# Reading substitutions in a minibinder against DnaA

The target, chromosomal replication initiator protein DnaA: MKVLDQIKNYADILRLTKLKNEPEVVLHQAQIDKPSYQEFALLLLQREVQHRRKTDLERRLKLARLPKDHNLDKYDFNMANGMSVPQLKQLRELLWLEQNYNLILMGPSGTGKTYVAAGLVNDAVKSGHKAYFITMEELVTVLKMKEMTSTALNTYNRLLKAHLVAIDDIMLFPIKKHEAVAFFNLINHLHEQTSVIITTNKSPQQWAEMLDDEVLATALLDRLLFKCEVVKLTGKSYRMENRKTIFEQ

The starting design, a 70-residue minibinder: MSIEELIERLRDLAQDKKFSSADKWKLQFAYLRAKRVRNRSSSGLSEEEREELKRKLRKIVRKYERIRRQ

Computed backbone of the complex, before any changes:
């Protein structure tokens, strides 16, 4: 048996994916760089650790369910009036997650609320946090289905154990009373244990009207606003200004 | 200060142009809380909770009225 075949076999047993599948890459690089024995051993291990970290990050980003546009490095402060450079920088430090602070992003539709919420979830995932993005519509479906499907139950359990949950478009559409109660129960469970980002284009009075229950709306807002920053976004969103359309431009 | 007076003063504050949109949103919530205190039969509040909330709302009104005067 050739030495290369033995390398692949032992790499397979030890689950060293890069060495098993692409041993030629590191061997060729070593022929060029001529590392010491210690340096070569380190290189082999570093390639595997880097691969595992990349794969784990990709998996966690997939679980976060981020919308397409979420790169805060590209945030255009000229288009999203209402959030300053220092404010966004402070939010991106993520220290508010350790204190279980909430964030309410408010303003008209298309002003960048979703972009900021998704970007903070992305930053949290990259920093090693359990962070998830979900629309209110998807969340209502999860809450309805968690006793019926394993997919919904798994999603629900991930939200309960999260460090950060961003819930997009709260009160965009009316929800049924039993759905509102289920949502309140989730928020009450997350209270002081999980940071929640809420995006909304509705005032507190409109929340009461849409829930048709002023007591429930007040109780919900009391939980969300316990430790909270409220930020108004007023400008045009990057997404709206740069989206492609299937109609005339 | 009566609950009716708190409601009227919070409504007035929530509409004042001097305050930021974020502060107005918080004042709108305070207004909603005051209406809950007024609604004795359906509020879900104990008498102790009702009085605590009234104290908090009075503090909010005094704070923002002071700021408005400045």
């Amino acid at each position: 048996m050739k030495v290369l075949d033995q390398i692949k076999n032992y790499a397979d047993i030890l689950r060293l994916t890069k060495l098993k599948n692409e041993p030629e890459v590191v061997l060729h690089q070593a022929q060029i760089d001529k590392p010491s024995y210690q340096e070569f051993a380190l290189l082999l291990l570093q390639r595997e650790v880097q691969h595992r970290r990349k794969t784990d990050l990709e998996r966690r980003l997939k679980l976060a369910r981020l919308p397409k546009d979420h790169n805060l490095d590209k945030y255009d402060f000229n288009m999203a009036n209402g959030m300053s450079v220092p404010q966004l920088k402070q939010l991106r430090e993520l220290l508010w997650l350790e204190q279980n602070y909430n964030l309410i992003l408010m303003g008209p539709s298309g002003t960048g609320k979703t972009y900021v919420a998704a970007g903070l979830v992305n930053d949290a995932v990259k920093s090693g946090h359990k962070a998830y993005f979900i629309t209110m519509e998807e969340l209502v479906t999860v809450l309805k289905m968690k006793e019926m499907t394993s997919t919904a139950l798994n999603t629900y359990n991930r939200l309960l154990k999260a460090h950060l949950v961003a819930i997009d478009d709260i009160m965009l559409f009316p929800i049924k009373k039993h759905e509102a109660v289920a949502f309140f129960n989730l928020i009450n469970h997350l209270h002081e244990q999980t940071s929640v980002i809420i995006t909304t284009n509705k005032s507190p009075q409109q929340w009461a009207e849409m829930l048709d229950d002023e007591v429930l709306a007040t109780a919900l807002l009391d939980r969300l606003l316990f430790k909270c920053e409220v930020v108004k976004l007023t400008g045009k969103s990057y997404r709206m200004e740069n989206r492609k359309t299937i109609f005339e431009q | 200060m009566s609950i009716e007076e708190l409601i009227e003063r919070l409504r007035d504050l929530a509409q004042d142009k001097k305050f930021s949109s974020a502060d107005k949103w918080k004042l709108q919530f305070a207004y909603l809380r005051a209406k809950r205190v007024r609604n004795r039969s359906s509020s879900g509040l104990s008498e102790e909770e009702r009085e605590e909330l009234k104290r908090k709302l009075r503090k909010i009104v005094r704070k923002y009225e002071r700021i408005r005067r400045q």

The site on DnaA spans helices, strands and a loop. Target residues I104, M106, P204, L221 and L225 form a hydrophobic patch. The target's acidic E214 and D222 lie on the helical side, while E229, V230 and K232 lie along a strand.

The binder meets this surface with its second helix. At the start, its W25, F29 and L32 face the hydrophobic patch, S21 and A22 sit by the strand, and R33 and K35 pair with the helical acids. The starting design is the first lead, and each candidate is built on the current lead and compared with it. All structures and binding outcomes here are computed by a structure prediction model rather than measured.

## S21N + W25H + S42T

What follows from S21N + W25H in the binder's second helix, together with S42T in a loop?

Prediction: The combination is deleterious by the score, and the lead stays. In the lead, binder W25 lies against target I104, M106, S203, P204, L221 and L225 and hydrogen bonds to the K202 backbone. Binder S21 touches target K232, and S42 only grazes target V215. The candidate cannot be placed reliably. A smaller, more polar histidine probably covers the patch poorly, although the three substitutions are not separated.

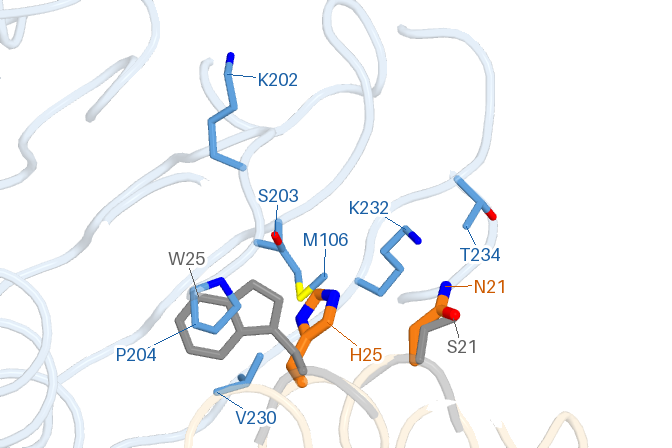
W25H and S21N are overlaid on the lead's pose near target M106, P204 and K232, with old side chains gray, new ones orange and target residues blue. Here and below, any dashes link polar atoms that lie close in one sampled model; some don't hold up in repeat predictions, and the text doesn't count them.

## S21E + F29Y + R33K

How does the binder respond to S21E + F29Y + R33K, all on its second helix?

Prediction: The set is neutral and is not kept. Binder E21 touches target K232 as serine does, and K33 preserves the salt bridge to target D222. Binder Y29 keeps most of phenylalanine's packing, loses target T218, and hydrogen bonds to the side chain and backbone of D222. Those bonds may only repay the cost of taking the hydroxyl out of water.

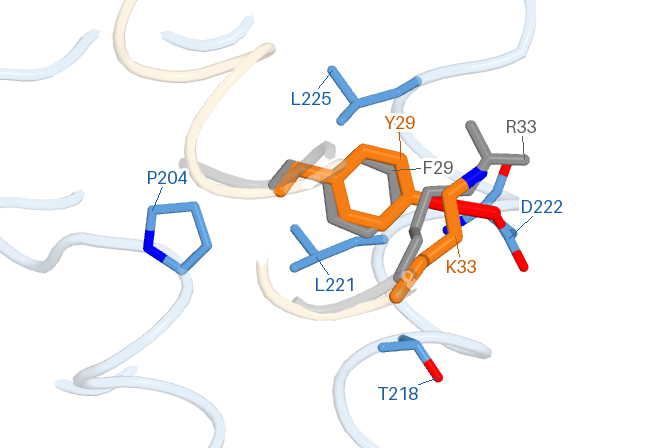
F29Y and R33K are shown with target P204, T218, L221, D222 and L225.

## Q28F

What does Q28F, an aromatic ring in place of an amide, do on the second helix?

Prediction: It is expected to diminish binding and is dropped. Binder Q28 rests on target P204, whereas the F28 candidate has no dependable bound arrangement. The rigid ring may fit this edge of the patch poorly.

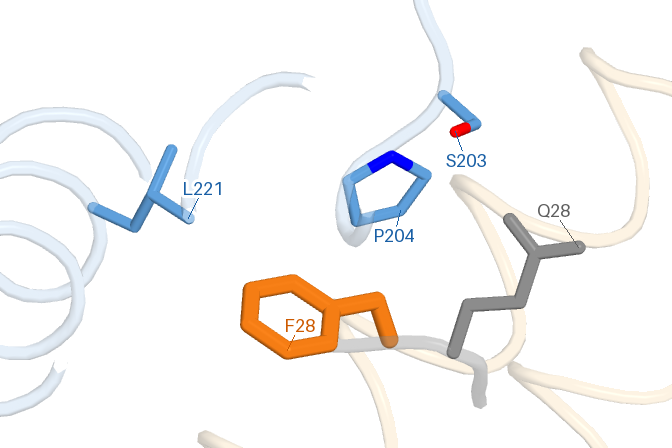
Q28F is shown beside target S203, P204 and L221.

## A22S

How does adding a hydroxyl through A22S affect the design?

Prediction: The candidate comes out level, so the lead keeps alanine. Binder A22 lies against target V230. The serine candidate's placement is too uncertain to tell whether the hydroxyl finds a partner.

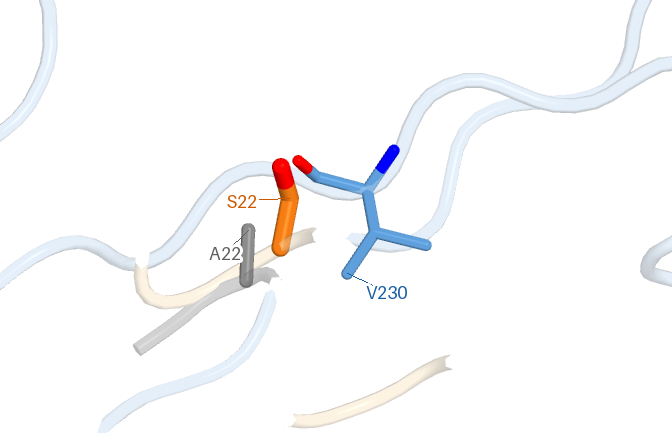
A22S is shown next to target V230.

## A22G

What happens when A22G removes the methyl group at the same position?

Prediction: This substitution is also neutral and is not retained. Binder G22 only brushes target V230, while binder K26 gains a hydrogen bond to the backbone of target C228. The lost packing and the new bond may offset each other.

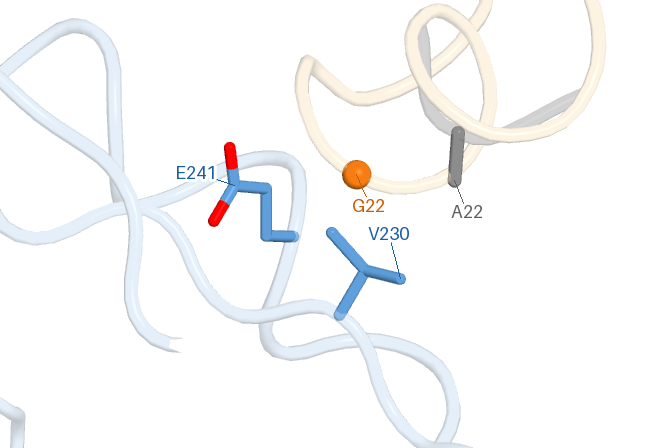
A22G is shown with target V230 and E241.

## R33H + K35H + R36P

How does R33H + K35H + R36P, toward the end of the second helix, compare with the lead?

Prediction: It is inferior by the score and is set aside. In the lead, binder R33 and K35 form salt bridges with target D222 and E214, respectively, and R36 leans on target T218. No trustworthy pose emerges for the candidate. Histidine is mostly uncharged at neutral pH and proline disrupts helices, so lost charge, a distorted backbone or both could be responsible.

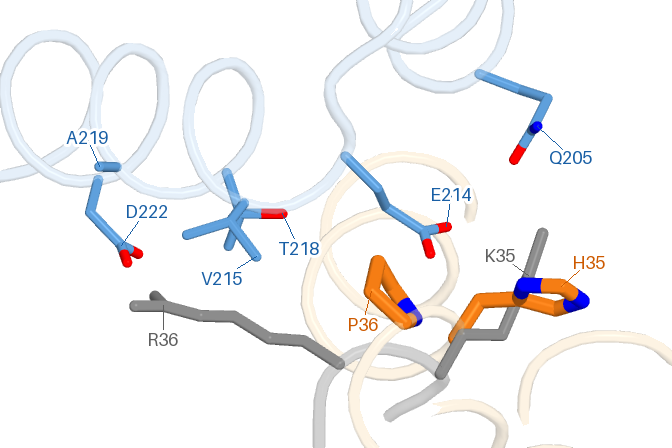
R36P and K35H are overlaid on the lead's pose near target E214, V215, T218 and D222.

## L32D

What is the effect of L32D, which puts a short acid on the second helix?

Prediction: It comes out behind, and leucine stays. Binder L32 nestles against target P204, A208 and E214, while the position of D32 is unresolved. Aspartate plausibly gives up nonpolar packing and brings a negative charge close to that of target E214.

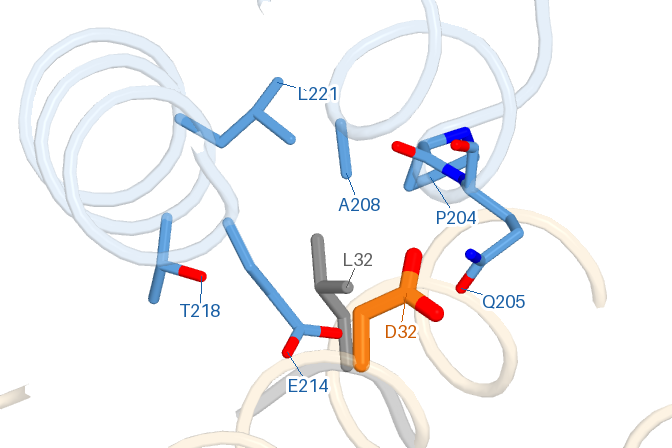
L32D is overlaid on the lead's pose among target P204, A208, E214 and T218.

## N39K

Where does N39K, a positive charge in the loop after the second helix, rank?

Prediction: It ties with the lead and is not carried forward. Binder N39 has no lasting contact with DnaA, while K39 forms a salt bridge with target E214. An ion pair from a flexible loop may add little, especially as binder K35 already pairs with that acid in the lead.

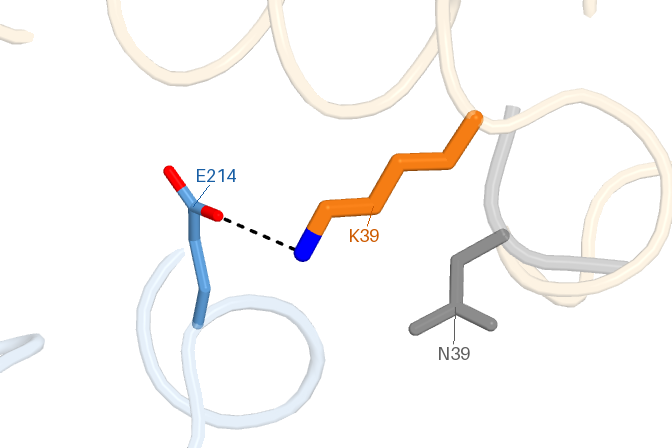
N39K is shown with target E214.

## Q28M

How does the flexible, nonpolar side chain of Q28M fare?

Prediction: It is deleterious in the model, so glutamine remains. The candidate's pose is too uncertain to confirm the contact that binder Q28 makes with target P204. Methionine is near glutamine in size, so bulk alone is unlikely to explain both this result and Q28F. The position may prefer a polar group.

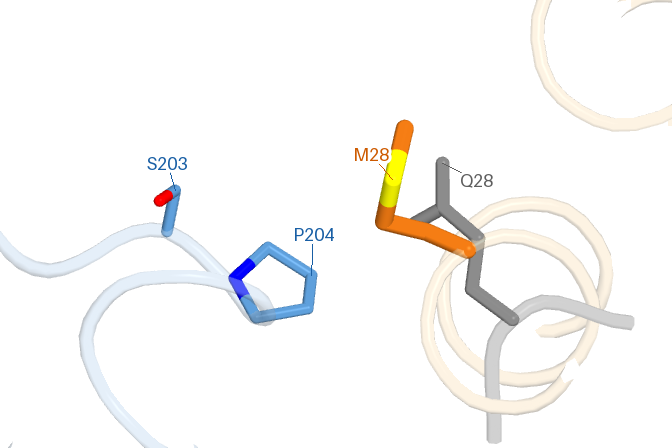
Q28M is shown beside target S203 and P204.

## A22K + F29Y + L32F

What comes of enlarging three side chains on the second helix with A22K + F29Y + L32F?

Prediction: The set is expected to diminish binding and is rejected. In the lead, binder A22 touches target V230, while F29 and L32 lie on the target helices around P204. The candidate does not settle convincingly on the site. Since F29Y also occurs in a neutral set, crowding by K22 or F32 is a reasonable but untested explanation.

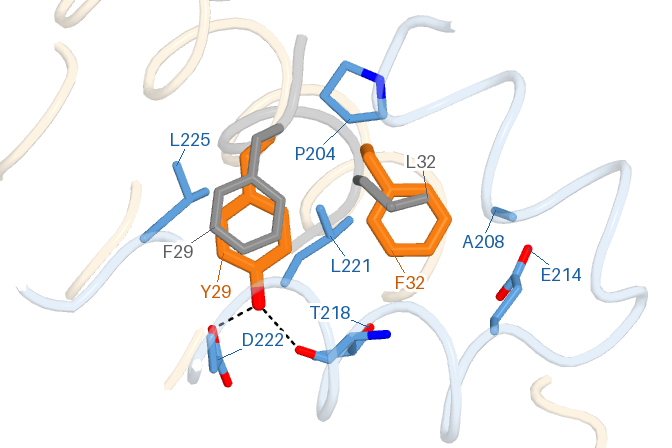
F29Y and L32F are shown with target P204, A208, L221, D222 and L225.

## S21E + A22S + R33K

What results when three previously tried substitutions are regrouped as S21E + A22S + R33K?

Prediction: The combination is far superior by the score and becomes the current lead. Binder E21 now touches target V230 as well as K232. Binder S22 keeps alanine's packing against V230 and adds hydrogen bonds to target E229 and the V230 backbone. Binder K33 lacks arginine's salt bridge to target D222 and merely skims T218.

Other contacts shift too. Binder W25 reaches target T200 and W207 but gives up its hydrogen bond to K202, and binder R36 meets target V215. Binder K26 leaves target V230, and F29 leaves target P204.

A small hydroxyl suits the exposed backbone of a strand and may help reseat the helix. Yet A22S alone is neutral, as is S21E + R33K alongside F29Y, so the gain belongs to the combination.

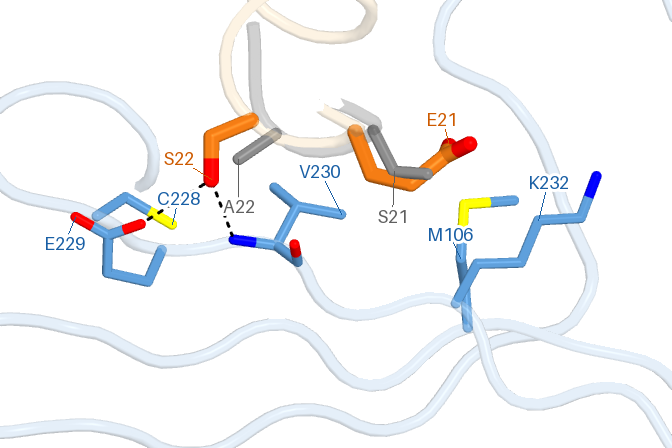
S21E and A22S are shown near target E229, V230 and K232, with the old binder overlaid on the new pose.

## I60L

What does I60L, in the binder's third helix, do to the new lead?

Prediction: It is neutral, and isoleucine stays. Neither side chain makes a persistent contact with DnaA, and exchanging similar hydrophobic residues probably leaves the fold intact.

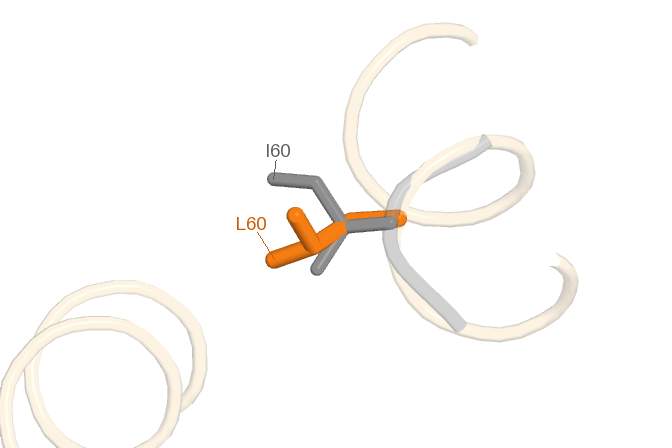
I60L is shown with no target residue close enough to draw.

## A14M

How does A14M, a longer side chain in the first helix, compare?

Prediction: It comes out about even and is not adopted. Neither alanine nor methionine engages the target consistently, so the extra length appears to add nothing to the interface.

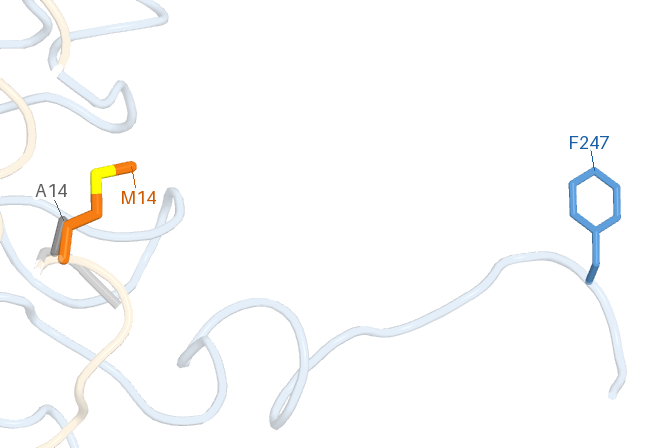
A14M is shown with target F247.

## F29K

What happens when F29K exchanges a ring on the second helix for a charged chain?

Prediction: It is expected to boost binding, and this candidate becomes the current lead. Binder F29 lies against target T218, L221, D222 and L225. K29 loses T218, keeps the others and adds a salt bridge to D222. Binder K33 and K35 also gain salt bridges, to target D222 and E214 respectively. Lysine seems to suit this boundary because its hydrocarbon stem can cover the leucines while its charged tip meets the acid.

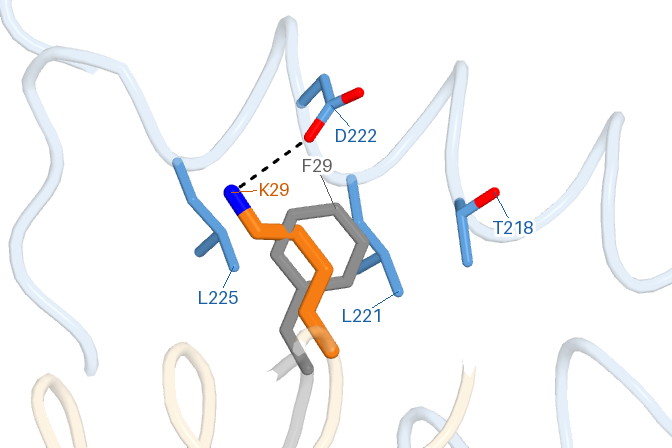
F29K is shown with target T218, L221, D222 and L225.

## L32F

How does L32F perform as a single substitution in this lead?

Prediction: It comes out far behind, and leucine is retained. Binder L32 fits among target P204, Q205, A208 and T218, but the F32 candidate has no credible docking position. The wider, stiffer ring probably overfills this space. Together with L32D, this suggests that both shape and nonpolar character matter here.

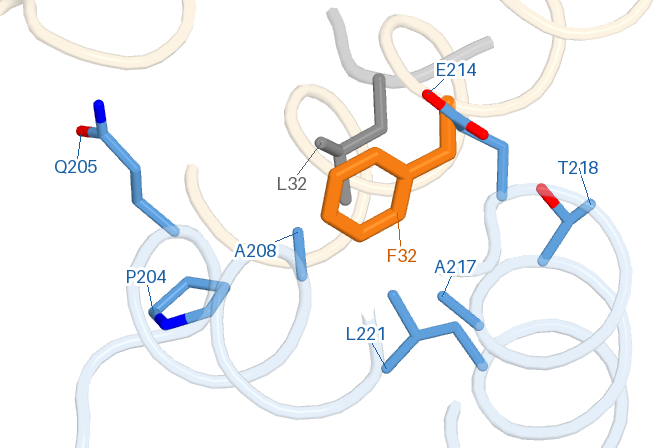
L32F is shown among target P204, Q205, A208 and T218.

## The overall lead: S21E + A22S + F29K + R33K

The best design is far ahead of the start in the prediction, and its interface is modelled with confidence.

Its sequence: MSIEELIERLRDLAQDKKFSESDKWKLQKAYLKAKRVRNRSSSGLSEEEREELKRKLRKIVRKYERIRRQ

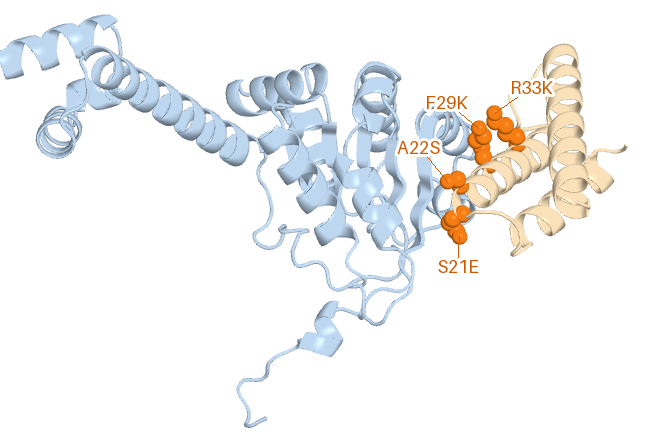
The whole final complex shows the target in pale blue and the binder in pale orange, with the side chains of S21E + A22S + F29K + R33K as orange spheres.

## What DnaA wants from a binder

The predictions favor a helix with a hydrophobic center and polar contacts on either side. Binder W25 supplies a large aromatic surface over target I104, M106, T200, P204, W207, L221, L225 and V230, although it is never varied alone. Binder position 32 favors leucine against target P204, Q205, A208 and T218, and position 28 favors glutamine beside P204.

Along the strand, the favored arrangement has binder E21 against target V230 and K232, and a small S22 hydrogen bonding to E229 and the V230 backbone. Their benefit appears jointly with K33. On the helical side, the predictions favor positive charge: binder K29 and K33 pair with target D222, and K35 with target E214, while R36 rests on target V215.

The predictions argue against aspartate or phenylalanine at binder position 32, and against phenylalanine or methionine at 28. With less certainty, because the substitutions come in groups, they discourage shrinking W25 or replacing the basic residues at 33, 35 and 36 with histidine and proline. The substitutions tried at 14, 39 and 60, outside the contact helix, bring no predicted gain, even where a new salt bridge forms.